# Fitting a Helical Minibinder to a Hydrophobic Strand Surface

Valine, leucine and phenylalanine side chains offer no hydrogen bonds and no charges to pair with. A binder for a site rich in them must match their shape closely enough to exclude water, while accommodating the polar groups nearby. Our target, a secreted protein from Pseudomonadota, presents such a site across several strands and loops.

Target sequence: MRILPSLVLAAGLLSGSAAWADPVPADKMDYVGNWQGKDMQLSLSKEGKVEYKRGRPNDQVNLSIDLKGFKGNNFEAGVAFVRTTFVVSKPPHREDGKWKMTVDGVELTRAD

Starting minibinder, 84 residues: QNEENKPKLSRMQKVAIPLRHYLGMVREFRKAKTVKELKRIARKIKKEDLAYLRGRFTDEEVEKFRRGFDATVAEFEREIKARQ

Modelled complex:
Amino acid sequence: MRILPSLVLAAGLLSGSAAWADPVPADKMDYVGNWQGKDMQLSLSKEGKVEYKRGRPNDQVNLSIDLKGFKGNNFEAGVAFVRTTFVVSKPPHREDGKWKMTVDGVELTRAD
Amino acid sequence: QNEENKPKLSRMQKVAIPLRHYLGMVREFRKAKTVKELKRIARKIKKEDLAYLRGRFTDEEVEKFRRGFDATVAEFEREIKARQ
């Protein structure tokens, strides 16, 4: 079943290039990748798919949600009307030859 | 105020709980073949979901969920009517 807002219908009439179906902006591409930290895994694809895992292996909660956009360094994600904001106090940067960022107070390293 | 006595929800719970309820309502709405059946199913689920959320979420958060619930029902109603 398809979503039928008028904007989606207009997008369905475009060339169909899927290279950036408006999920991750060009200036935020450093956020894309697989990020790991203490009891937290965060994966962001170019298409705006967010996989978020937090907790111990036997009590881990997983979320598979869609990027909704960026506000400053922070980003919002969710499914339909259910949304949450990921607070990014240190955006993606290079440190000792590795990519680092801090999300919800947890330092993450990109495993790419 | 007495808000300090309310259950504290983690960020994961503030997403996971409403998401679980959303996925559940969609699963049940797919069973409806008529608008009358859809509204019957939706009325029951809405009562249950809002009661659950009111014990755990703020009034503003519950109202946001209620609006999303109603919009979802309207979307399914339009789809059922389009099939006729």

All structures and binding changes here are computed, not measured. Initially the binder lays helix 1 across the site, with one further contact from helix 3. Each round modifies the best design so far, the incumbent. Residues belong to the binder unless assigned to the target.

## Round 1

Gln1→Asn/Leu23→Tyr/Asp49→Asn alters the opening loop, helix 1 and helix 2, at positions with no steady target contact. The variant's predicted grip is tighter than before, and it becomes the incumbent.

The pose shifts, Tyr23 grazes target Val79, and Met12 leaves target Leu63. No single substitution can take the credit.

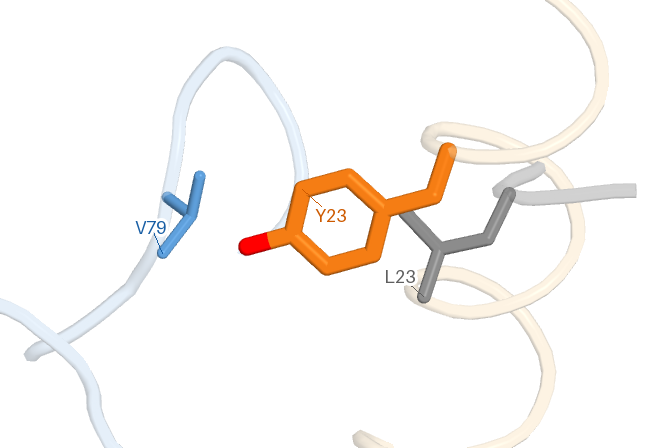
Leu23→Tyr beside target Val79, with the old side chain gray, the new one orange and the target blue. These views use one predicted model apiece and draw its polar contacts as dashes; the description keeps to bonds found in a majority of the models.

## Round 2

Gly68→Gln adds a side chain where helix 3 just brushes target Phe81. Once it is made, the binder is expected to hold far more loosely than the incumbent.

No reliable pose emerges. Glycine may leave room that a close approach to the target requires.

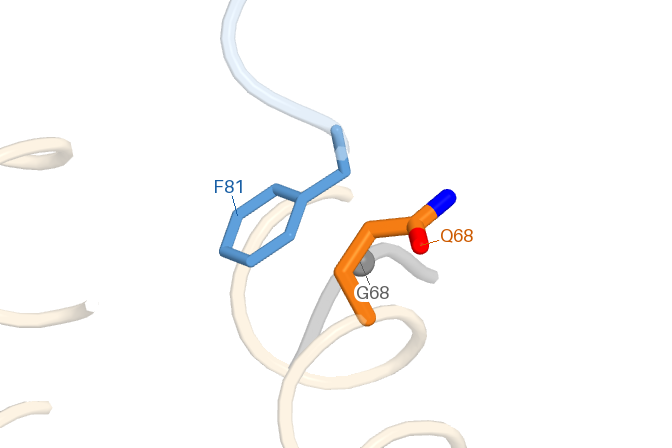
Gly68→Gln beside target Phe81.

## Round 3

Tyr22→Phe removes the hydroxyl from a helix 1 ring resting on target Ala80 and Phe81. In the model, the variant behaves as the incumbent's equal and is not kept.

Phenylalanine retains both contacts and adds target Val79, so the hydroxyl appears dispensable.

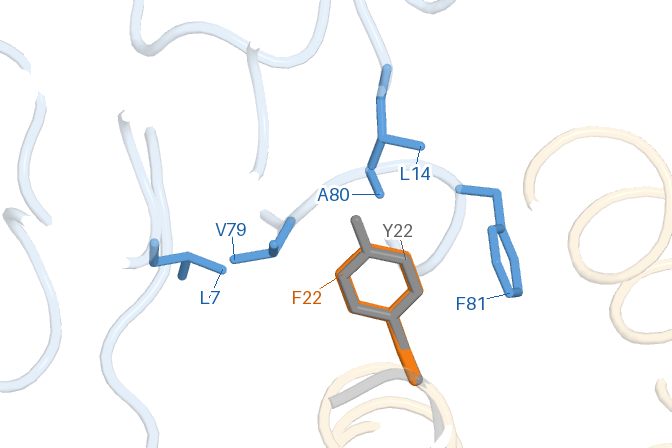
Tyr22→Phe near target Val79, Ala80 and Phe81, with the old binder overlaid on the new pose.

## Round 4

Phe65→Ala removes the helix 3 ring that lies against target Phe81. In silico, this should lower affinity, so the incumbent stays.

Alanine makes no lasting contact. Phe69 now meets target Phe81, but apparently cannot replace the original aromatic pairing.

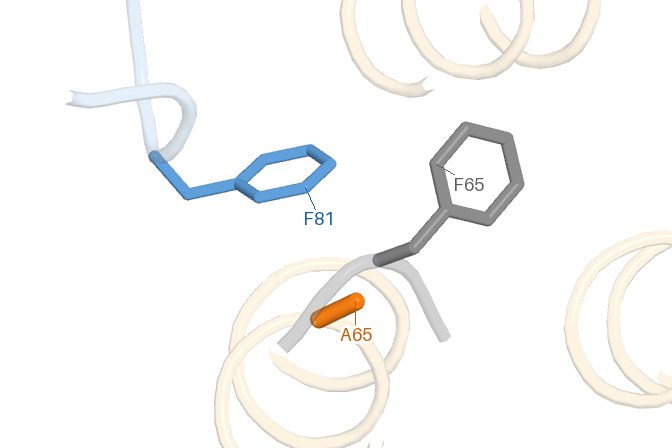
Phe65→Ala beside target Phe81.

## Round 5

Ala16→Ile enlarges a helix 1 residue that skims target Leu63. In the modelled complex, the variant binds less favorably than the incumbent.

Ile16 reaches target Val61, while Met12 gains target Leu63 and Tyr23 settles against target Val79. The pose shifts, however, so the added bulk may buy these contacts at the cost of overall fit.

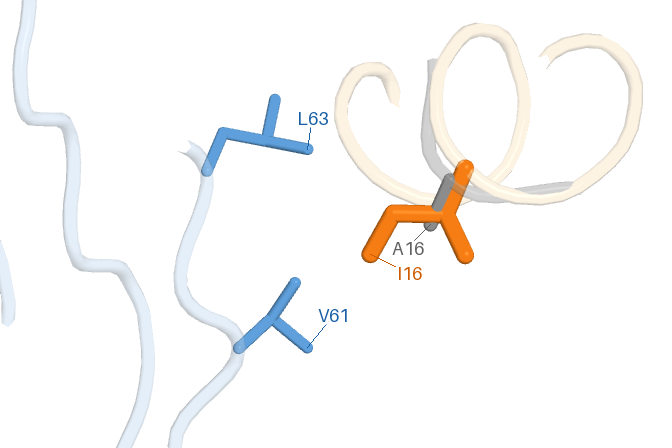
Ala16→Ile near target Val61 and Leu63.

## Round 6

His21→Leu changes a helix 1 residue with no persistent target contact. The computed grip is tighter than before, making this the incumbent.

Leu21 also stays off the target. Elsewhere, Tyr23 gains packing against target Val79 and Leu19 loses target Val82. These contacts offer no clear explanation, though leucine's greater preference for helices may help.

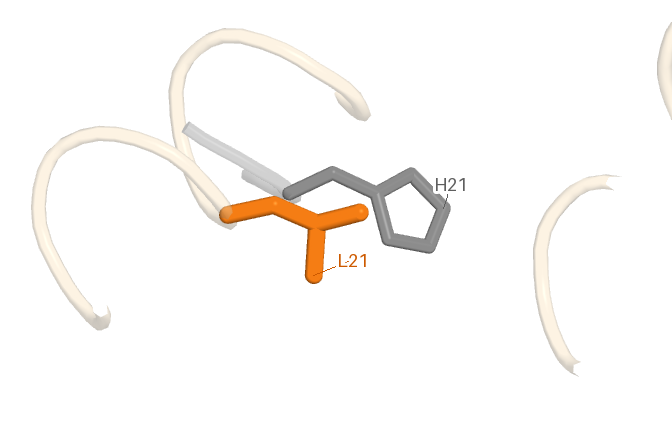
His21→Leu, with no target residue close enough to draw.

## Round 7

Val15→Tyr replaces a compact helix 1 side chain seated on target Leu63 and Thr84. With this change, the binder is predicted to grip far more loosely than the incumbent.

Tyrosine keeps both partners, adds target Ile65, Gly78, Val82 and Arg83, and hydrogen bonds to the backbone of target Val79. Yet the pose moves, suggesting that the ring levers the helix out of place. More contacts need not mean a better fit.

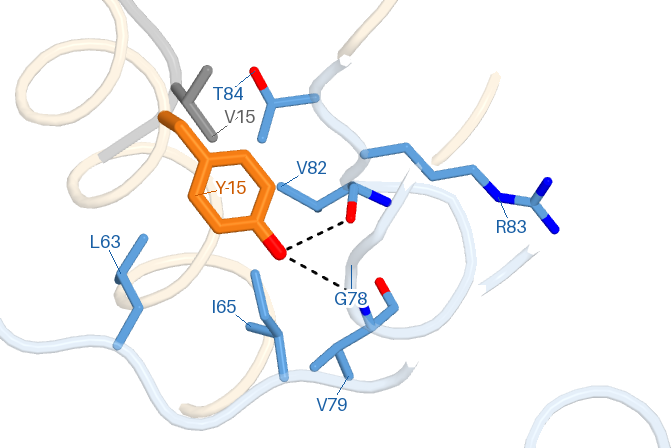
Val15→Tyr among target Leu63, Ile65, Val79, Val82 and Thr84.

## Round 8

Asn1→Met/Val15→Ala/Gly68→Gln changes the free terminus, the valine on target Leu63 and Thr84, and the glycine near target Phe81. The variant is modelled as a severely compromised binder.

It cannot be placed with confidence. Gly68→Gln alone had this effect earlier, so we cannot judge the other two substitutions.

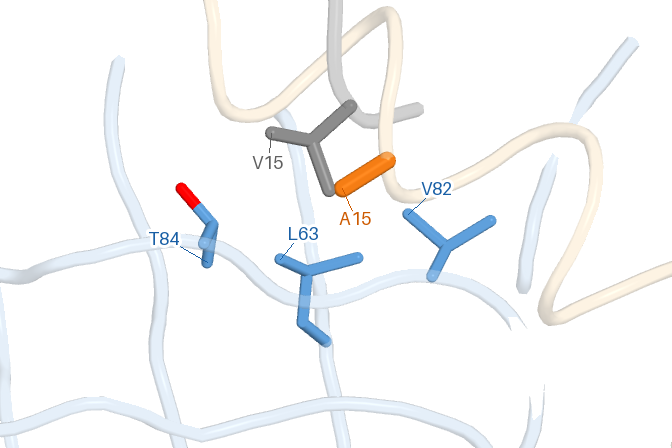
Val15→Ala near target Leu63, Val82 and Thr84.

## Round 9

Asn2→Ser/Glu3→Asp/Arg11→Glu alters two loop residues without steady contacts and reverses a charge on helix 1. Arg11 forms a salt bridge with target Asp104 and hydrogen bonds to target Thr84 and the backbone of target Thr85. By calculation, the set should lower affinity.

The pose shifts, and none of the new residues holds a contact. Placing a carboxylate near the target's aspartate is the likeliest cause, although it is not isolated.

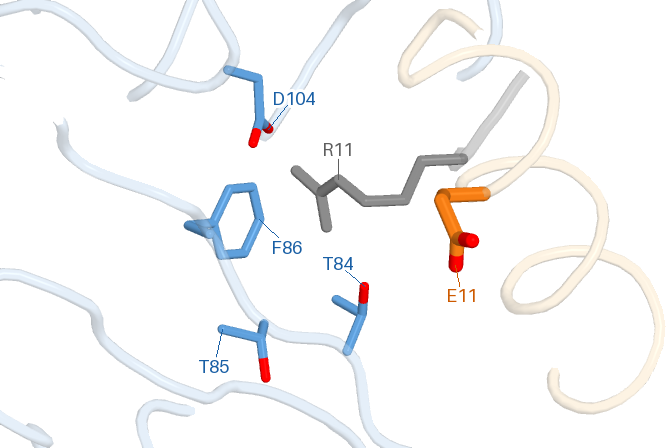
Arg11→Glu near target Thr84, Thr85, Phe86 and Asp104.

## Round 10

Pro18→Ala replaces a proline within helix 1 that rests on target Val82. In the predicted complex, the variant binds far more favorably and becomes the incumbent.

Alanine keeps that contact, and Leu19 regains it. Met12 trades target Val61 for target Thr84, while Gln13 takes up target Val61. Proline lacks the amide hydrogen needed for helical hydrogen bonding, so removing it plausibly lets a more regular helix settle onto the strands.

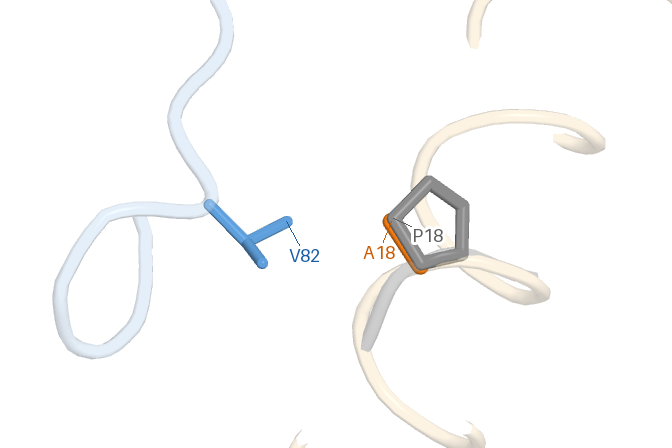
Pro18→Ala beside target Val82, with the old binder overlaid on the new pose.

## Round 11

Ala18→Gly deletes the methyl group touching target Val82. The predicted grip is neither tighter nor looser, and alanine stays.

Glycine only grazes that valine. The previous gain therefore probably owes more to losing proline than to alanine's own packing.

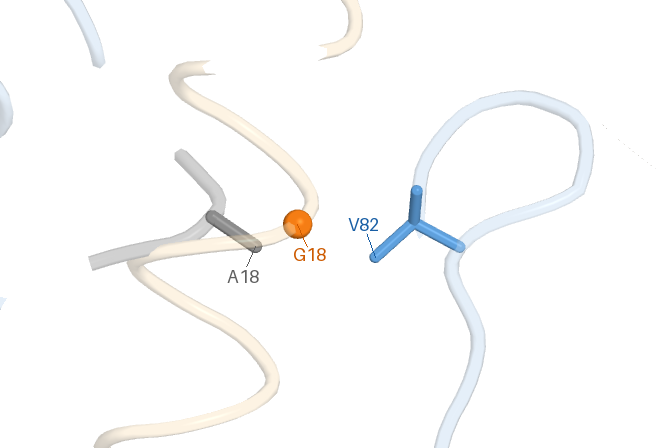
Ala18→Gly beside target Val82.

## Round 12

Phe76→Tyr adds a hydroxyl to a helix 3 ring lying on target Leu13. Once it is made, the binder should, by the model, hold about as tightly as the incumbent, which stays.

Tyrosine gives up that packing and merely brushes target Leu14 and Ser15, suggesting that this loop contact contributes little.

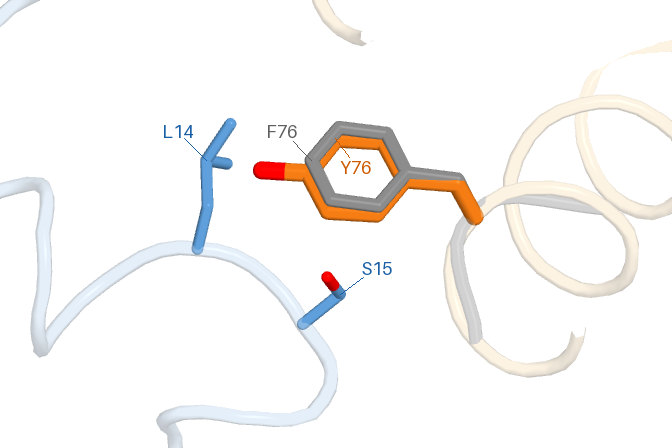
Phe76→Tyr near target Leu14 and Ser15, with the old binder overlaid on the new pose.

## Round 13

Arg11→Thr/Val15→Asn/Arg30→Asn alters the salt bridge to target Asp104, the packing on target Leu63 and Thr84, and a glancing helix 1 contact with target Leu13. Computationally, the variant behaves as a much poorer binder.

In a shifted pose, Thr11 loses arginine's polar bonds, Asn15 hydrogen bonds to target Thr84 but abandons target Leu63, and Asn30 skims target Arg2. The losses at 11 and 15 probably matter, but their shares are unknown.

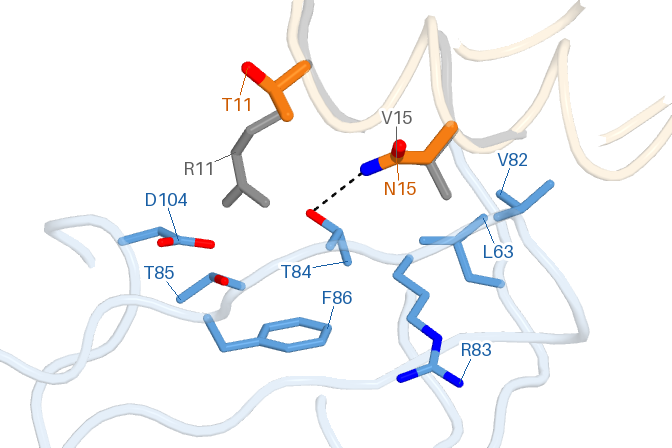
Val15→Asn/Arg11→Thr near target Leu63, Thr84, Thr85 and Asp104.

## Round 14

Tyr22→Glu puts a charge in place of the ring now covering target Val79, Ala80 and Phe81. In silico, affinity should fall sharply.

Glutamate touches target Ala80, Phe81 and Val82 and hydrogen bonds to the backbone of target Phe81, while Met12 gains target Leu63. That bond probably cannot repay losing the ring and stripping water from a carboxylate.

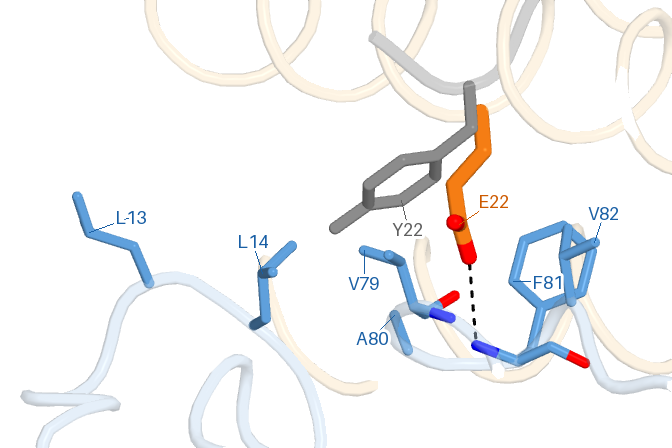
Tyr22→Glu near target Val79, Ala80, Phe81 and Val82.

## Round 15

Met12→Gln/Tyr22→Met/Tyr23→Trp changes three helix 1 contacts. Met12 lies on target Tyr52, Thr84 and Phe86, Tyr22 spans target Val79 to Phe81, and Tyr23 meets target Val79. When modelled with the target, the variant binds far less favorably than the incumbent.

There is no trustworthy pose to interpret. A polar amide may suit methionine's aromatic surroundings poorly, but either tyrosine substitution could also be responsible.

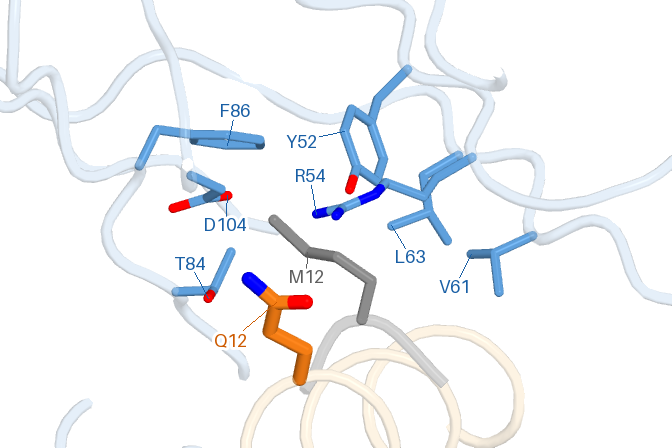
Met12→Gln near target Tyr52, Leu63, Thr84 and Phe86.

## Round 16

Gln13→Arg introduces a positive charge where helix 1 meets target Val61. The computed grip is essentially unchanged, so glutamine stays.

Arginine keeps the packing and adds a salt bridge with target Asp59. Competition from water may cancel the value of this ion pair.

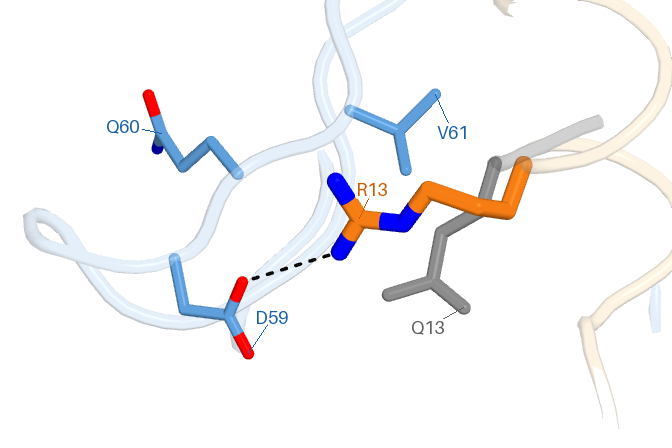
Gln13→Arg near target Asp59, Gln60 and Val61.

## Round 17

Phe76→Val shrinks the helix 3 residue on target Leu13. Afterwards, the binder is expected to grip about as tightly as the incumbent, which is retained.

Valine has no steady contact, which again suggests that this packing is optional.

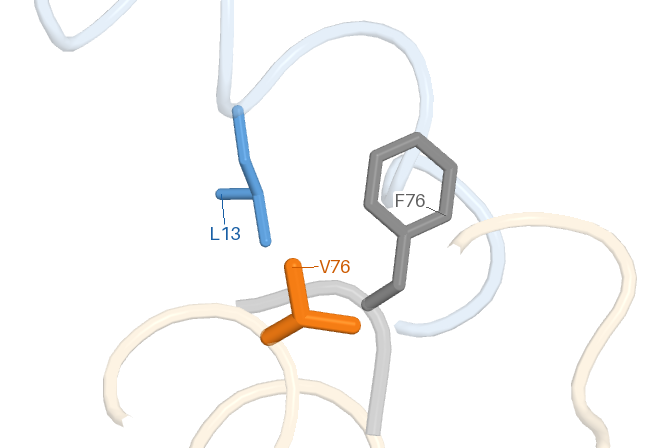
Phe76→Val beside target Leu13.

## Round 18

Val26→Ile/Gly68→Phe/Phe69→Thr changes a helix 1 residue resting on target Leu13 and two helix 3 residues that graze target Phe81. The variant is predicted to be a greatly weakened binder.

Phe68 presses against target Ala80 and Phe81, the other two lose contact, and the pose shifts. Crowding at 68 would agree with the glutamine result, though the accompanying substitutions may contribute.

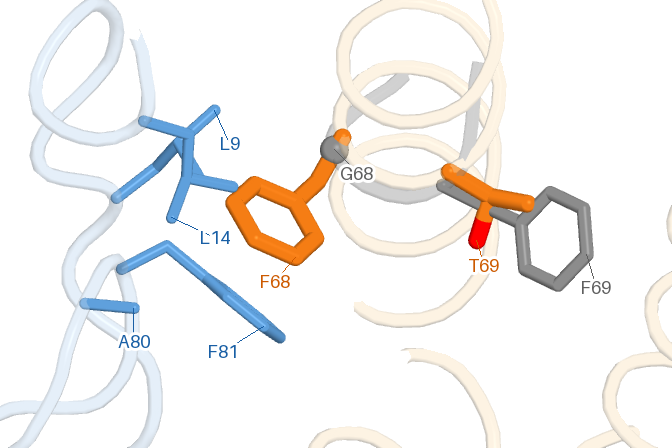
Gly68→Phe/Phe69→Thr near target Ala80 and Phe81, with the old binder overlaid on the new pose.

## Round 19

Arg30→Gly removes a helix 1 side chain that scarcely reaches target Leu13. In silico, this should leave affinity about the same, and the incumbent stays.

Glycine makes no lasting contact, and apparently there was little to lose.

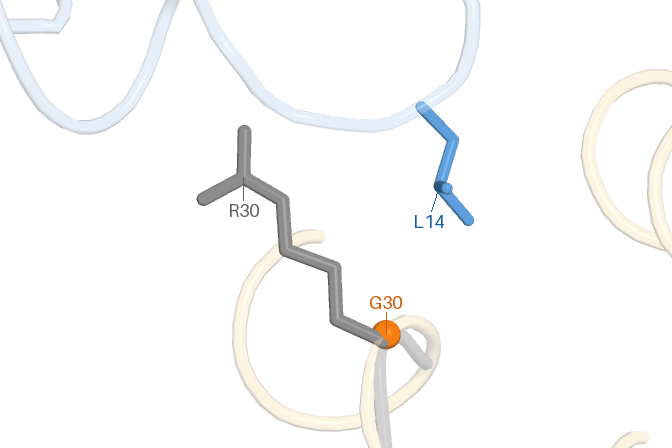
Arg30→Gly near target Leu14, with the old binder overlaid on the new pose.

## What this target wants

The best design comes from round 10 and carries Gln1→Asn/Pro18→Ala/His21→Leu/Leu23→Tyr/Asp49→Asn. It is predicted to bind far better than the starting design, with a confidently modelled interface.

Final sequence: NNEENKPKLSRMQKVAIALRLYYGMVREFRKAKTVKELKRIARKIKKENLAYLRGRFTDEEVEKFRRGFDATVAEFEREIKARQ

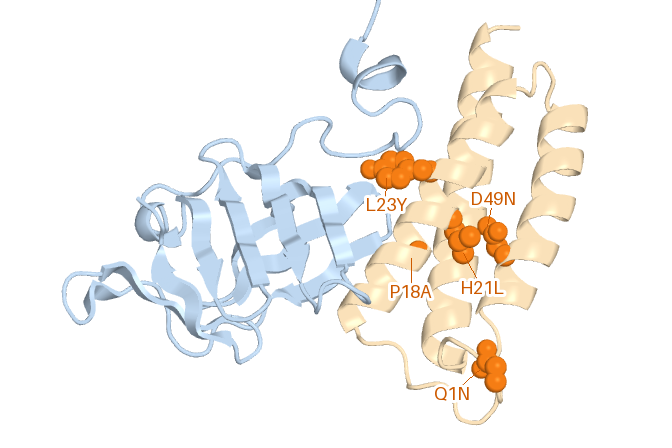
The final complex, with the target pale blue, the binder pale orange and side chains that differ from the start as orange spheres.

The predictions favor an interface carried by helix 1, with alanine or glycine in place of proline at 18 and leucine in place of histidine at 21. They prefer compact nonpolar residues near target Leu63, namely valine at 15 and alanine at 16. Around target Phe81 they favor aromatic rings: tyrosine or phenylalanine at 22, and phenylalanine at 65. Arg11, paired with target Asp104, and Met12, against target Tyr52 and Phe86, also look worth keeping, although neither was changed alone.

Positions 13, 30 and 76 tolerate the substitutions tried. The predictions argue against added bulk at 15, 16 or 68, and against negative charge at 22 and probably 11, even where a larger or more polar side chain makes new contacts.